How do you grip a surface where aromatic rings, small polar groups and charges of both signs sit side by side? That is the problem posed by this site on thioredoxin H-type 1-like from Nelumbo nucifera, and our binder is an antibody Fv.

Target: MQFSLQMGHVNSCSSEKYWNQYVKGSQKPVLVYFYLSYSGRSEQFYTDVADLARKHPNVNFFKVDVELLKSIAKAYDVNGTACVLLMPNENKELVVRGKFSKMDKEELEKFLKSHL

Starting Fv: VH: QVQLQQPGSELVRPGASVKLSCKASGYDIDEYEVHWVKQRPGQGLEWIGNIEPEDGETNYNEKFKRKATLTVDTSSNTAYMELSSLTSEDSAVYFCTVSLGKYWGQGTSVTVSS VL: DVVMTQTPLSLPVSLGDQASISCRSSQSIVNIFGDIMLHWYLQKPGQSPKLLIYKVSNRNSGVPDRFSGSGSGTDFTLKISRVEAEDLGVYFCSQSGRLPSTFGGGTKLEIK

All structures and outcomes here are computed predictions, unverified by experiment. H: and L: mark the binder's heavy and light chains, and unprefixed residues are the target's. Numbering runs sequentially along each chain. Each variant is built on the template, the best design so far.

## H:G101A

Problem: H:Gly101, in CDR-H3, has no lasting contact with the target. Does alanine make a stronger partner?

Solution: No, an equivalent one is predicted. The added methyl finds nothing to hold, and glycine stays.

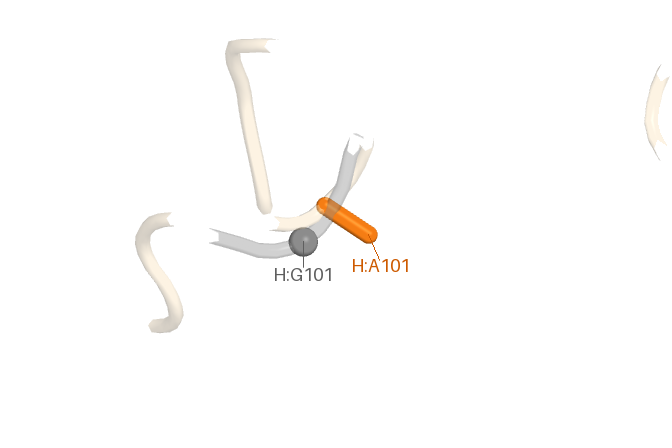
H:G101A, with no target residue near enough to draw; close-ups show old side chains gray, new ones orange and target residues blue. Dashes in these pictures mark polar contacts in a single prediction; only those that persist from model to model count as bonds in the text.

## L:K55L

Problem: L:Lys55, in CDR-L2, rests against Ser37 and forms a salt bridge with Asp65. Does leucine help or hurt?

Solution: It hurts predicted binding badly, and no reliable pose emerges. A branched, greasy side chain may suit this polar spot poorly.

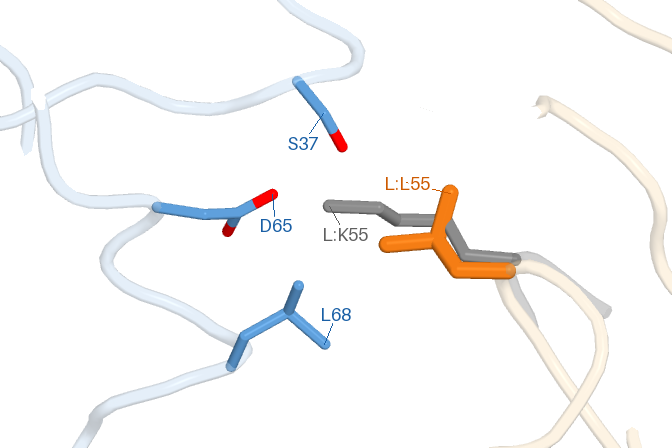
L:K55L with Ser37, Asp65 and Leu68.

## L:F33W

Problem: L:Phe33, in CDR-L1, nestles among Tyr35, Ser37, Ser42, Glu43, Tyr46 and Lys63. Is tryptophan bad news for binding?

Solution: Yes, very bad news in the model, which cannot place the binder confidently. The pocket is probably too tight for a double ring.

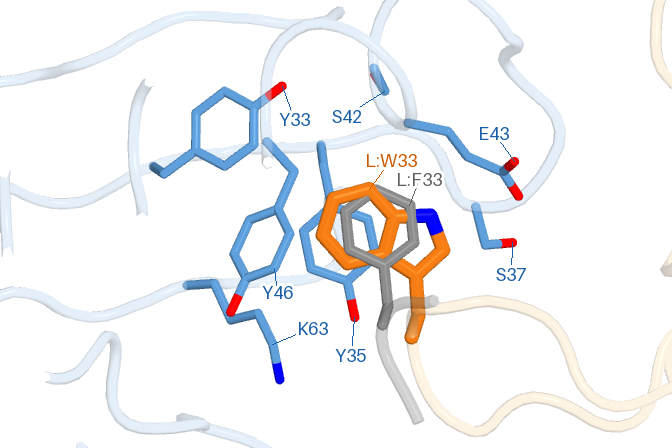
L:F33W amid Tyr35, Ser37, Ser42, Glu43, Tyr46 and Lys63.

## H:S99N

Problem: H:Ser99, in CDR-H3, hydrogen-bonds to Tyr38. Does asparagine give the target a stronger partner?

Solution: No, a comparable one is expected, so the template stands. Asparagine leans on Tyr38 instead, while L:Tyr54 loses its hydrogen bond to the Glu67 backbone. Gains and losses may cancel.

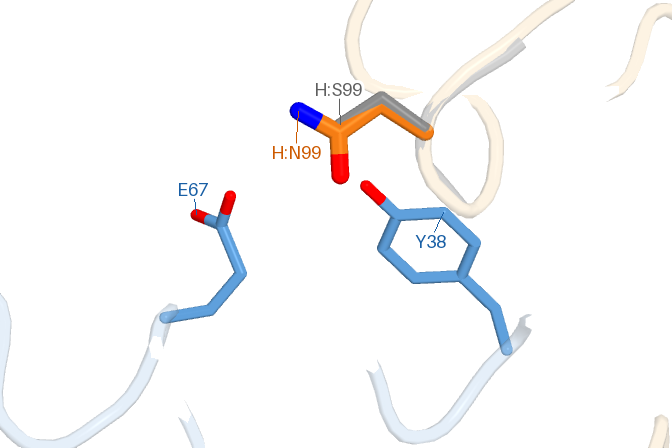
H:S99N with Tyr38 and Glu67.

## L:K55H

Problem: Histidine replaces L:Lys55, the partner of Ser37 and Asp65. Does it help or hurt?

Solution: It hurts, by prediction. The binder shifts, with histidine hydrogen-bonding to Ser14 and touching Leu68. CDR-H1 gains contacts, but heavy-chain contacts with Tyr38, Gly40 and Arg41 are lost. Perhaps the ring cannot fit where flexible lysine does.

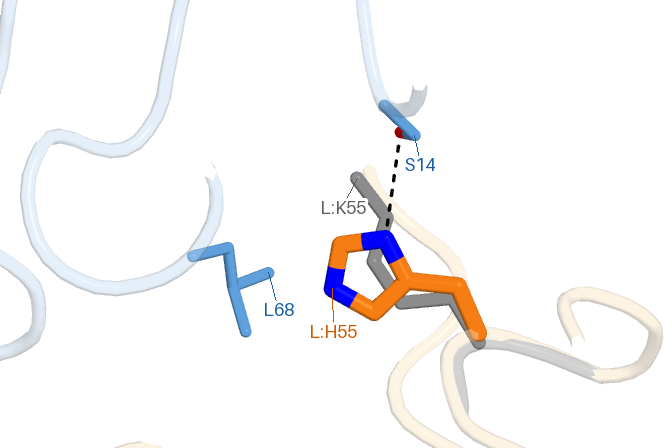
L:K55H with Ser14 and Leu68, the old binder laid onto the new pose.

## H:K102D

Problem: H:Lys102, in CDR-H3, pairs with Glu67 but sits near the positive Lys70. Is reversing its charge with aspartate bad news?

Solution: Neither good nor bad, the model suggests. Aspartate makes no stable contact, so an attraction and a repulsion vanish together and may balance out. Lysine stays.

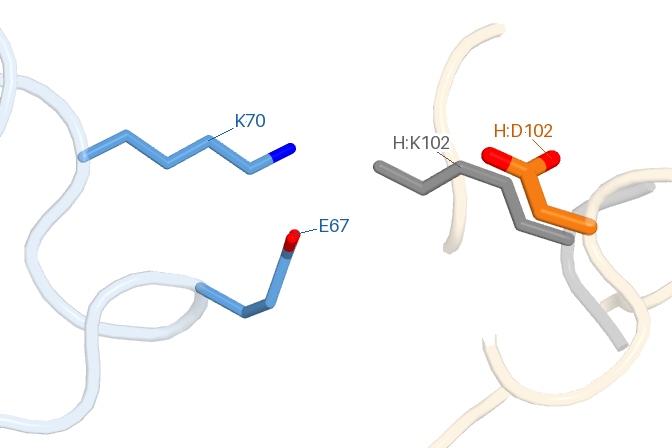
H:K102D with Glu67 and Lys70.

## H:L100M

Problem: H:Leu100, in CDR-H3, lies against Tyr38. Does methionine make a stronger partner?

Solution: Yes, a stronger one is predicted, and it becomes the template. The contact is still Tyr38, so the contacts alone don't explain the gain. Methionine's flexible chain may follow the ring more closely.

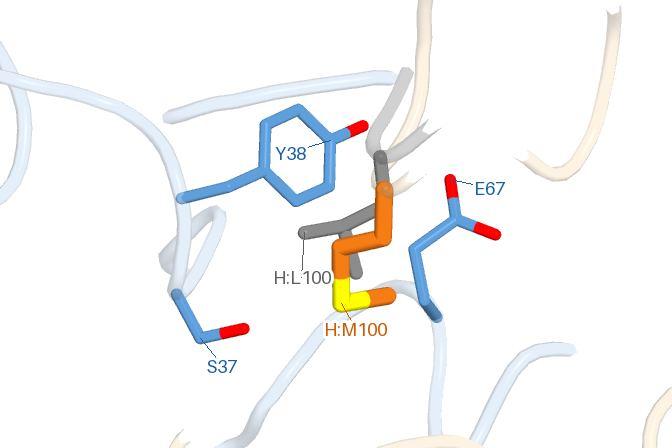
H:L100M with Ser37, Tyr38 and Glu67.

## H:S99T

Problem: In this template, H:Ser99 both touches Tyr38 and hydrogen-bonds to it. Does threonine help or hurt?

Solution: It helps modelled binding and is carried forward. Threonine keeps the packing without the hydrogen bond. Its compact, methyl-bearing shape may suit the ring better than the more polar serine or asparagine.

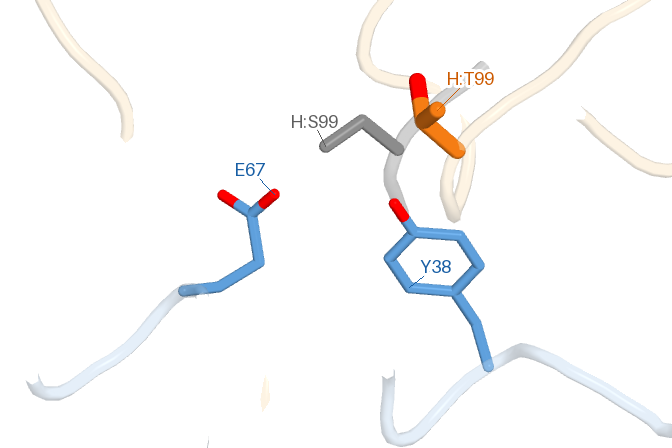
H:S99T with Tyr38 and Glu67.

## H:M100Y

Problem: H:Met100 sits against Tyr38. Is tyrosine here bad news?

Solution: Yes, computed binding weakens. Tyrosine keeps Tyr38 and hydrogen-bonds to Ser37, but L:Asn31 loses its bond to the Ser37 backbone, and light-chain contacts with Tyr38 and Leu68 drop away. The ring probably crowds its neighbours.

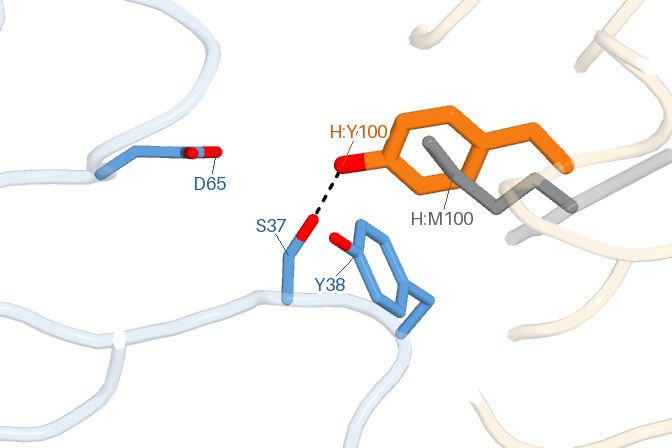
H:M100Y with Ser37, Tyr38 and Asp65.

## L:M37I

Problem: L:Met37, in CDR-L1, spans Ser37 and Tyr38. Does isoleucine offer the target a stronger partner?

Solution: No, a far weaker one is predicted. Isoleucine reaches only Ser37. Although H:Met100 picks up Glu67, CDR-L2 loses a hydrogen bond to Ser37 and a contact with Leu68. A shorter, branched side chain seems to unsettle the light chain's fit.

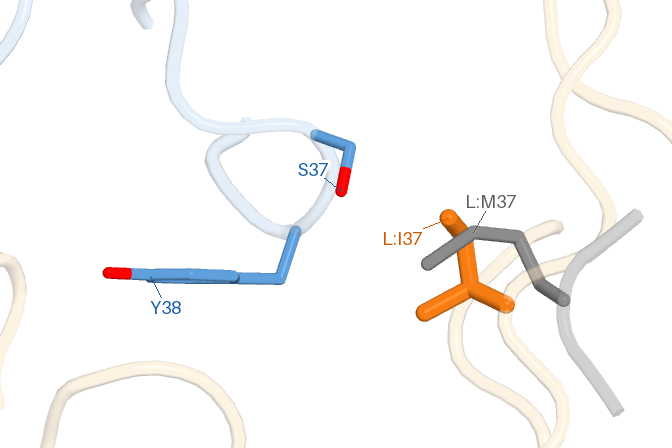
L:M37I with Ser37 and Tyr38.

## H:I29R

Problem: H:Ile29, in CDR-H1, makes no persistent target contact. Does arginine help or hurt?

Solution: It helps predicted binding and joins the template. Arginine lies against Val66 and Asn79 and forms a salt bridge with Glu67. Nearby, H:Asp30 makes a backbone-to-backbone hydrogen bond with Asn79, and H:Glu31 meets Leu36. Engaging this loop apparently outweighs the losses, which include the H:Tyr32 contact with Tyr38 and the H:Glu52 salt bridge with Arg41.

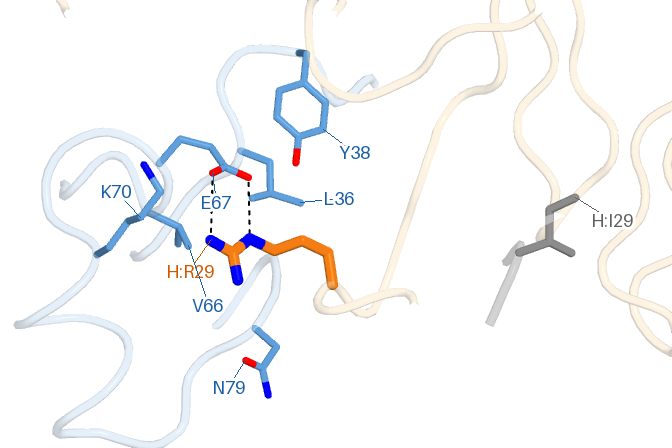
H:I29R with Leu36, Val66, Glu67 and Asn79, the old binder laid onto the new pose.

## L:K55S

Problem: L:Lys55 still touches Ser37 and pairs with Asp65. Is a mutation to serine bad news?

Solution: No, predicted binding is about the same, and lysine stays. Serine makes no lasting contact, so the salt bridge looks dispensable here. Leucine and histidine may suffer more from their shape than from lost charge, though their template is an earlier one.

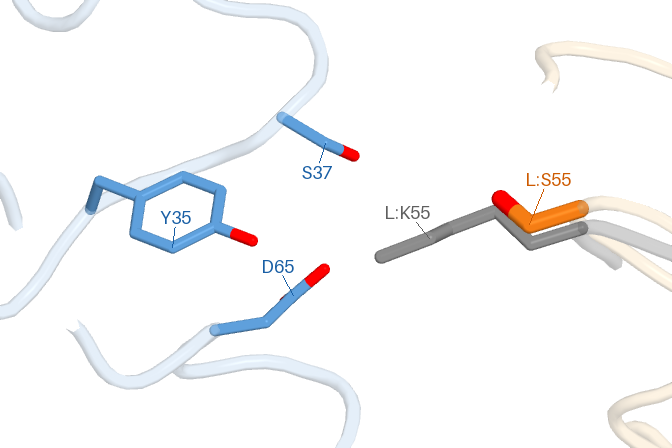
L:K55S with Tyr35, Ser37 and Asp65.

## L:N31Y

Problem: L:Asn31, in CDR-L1, hydrogen-bonds to the Ser37 backbone. Does tyrosine make a stronger partner?

Solution: No, a much weaker one is expected, with no trustworthy pose. The large ring probably cannot reproduce that close polar contact.

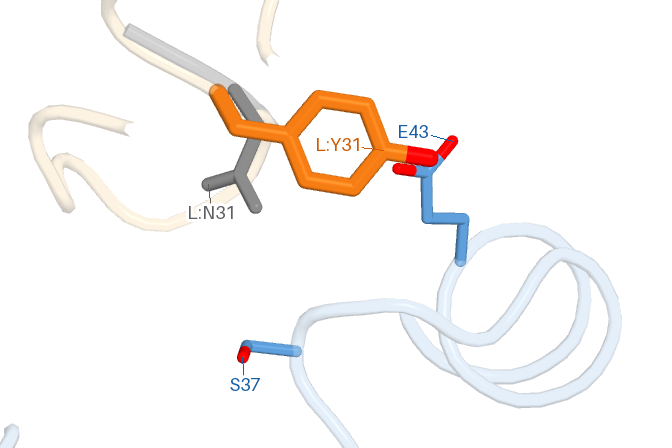
L:N31Y with Ser37 and Glu43, the variant laid onto the earlier design's pose.

## H:R29Y

Problem: H:Arg29 touches Val66 and Asn79 and pairs with Glu67. Does tyrosine help or hurt?

Solution: Neither, in the model, so arginine stays. Tyrosine covers Leu36, Val66 and Asn79 and hydrogen-bonds to Glu67, which regains its salt bridge with H:Lys102. Reach and a polar tip may matter more here than charge.

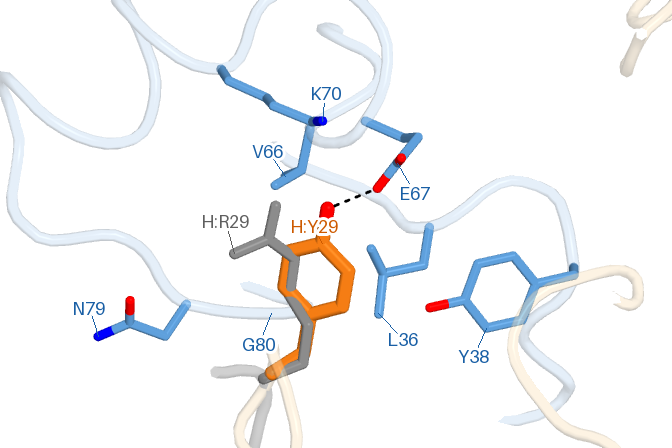
H:R29Y with Leu36, Val66, Glu67 and Asn79.

## What this target wants

The best design carries H:I29R/S99T/L100M. It has a confidently modelled interface and is predicted to bind far better than the starting Fv.

Final Fv: VH: QVQLQQPGSELVRPGASVKLSCKASGYDRDEYEVHWVKQRPGQGLEWIGNIEPEDGETNYNEKFKRKATLTVDTSSNTAYMELSSLTSEDSAVYFCTVTMGKYWGQGTSVTVSS VL: DVVMTQTPLSLPVSLGDQASISCRSSQSIVNIFGDIMLHWYLQKPGQSPKLLIYKVSNRNSGVPDRFSGSGSGTDFTLKISRVEAEDLGVYFCSQSGRLPSTFGGGTKLEIK

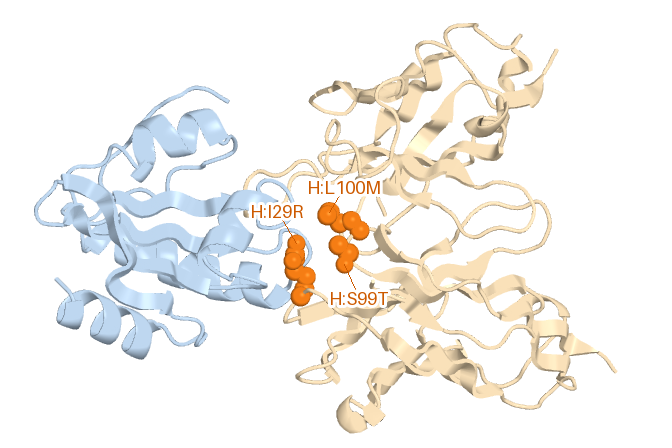
The final complex, target pale blue and binder pale orange, with mutated side chains as orange spheres.

In the light chain, the predictions favor keeping CDR-L1's close fit: phenylalanine at L:33 in the pocket lined by Tyr35 and Tyr46, a small hydrogen-bonding side chain at L:31 for the Ser37 backbone, and flexible methionine at L:37. L:55 accepts lysine or serine.

In the heavy chain, they favor threonine at H:99 and methionine at H:100 against Tyr38, plus a long, polar-tipped residue at H:29 that reaches Val66, Glu67 and Asn79.

They argue against larger rings at L:31, L:33 and H:100, isoleucine at L:37, and leucine or histidine at L:55. Despite the site's many charges, fit around Ser37 and Tyr38 appears to count for more than any salt bridge tested.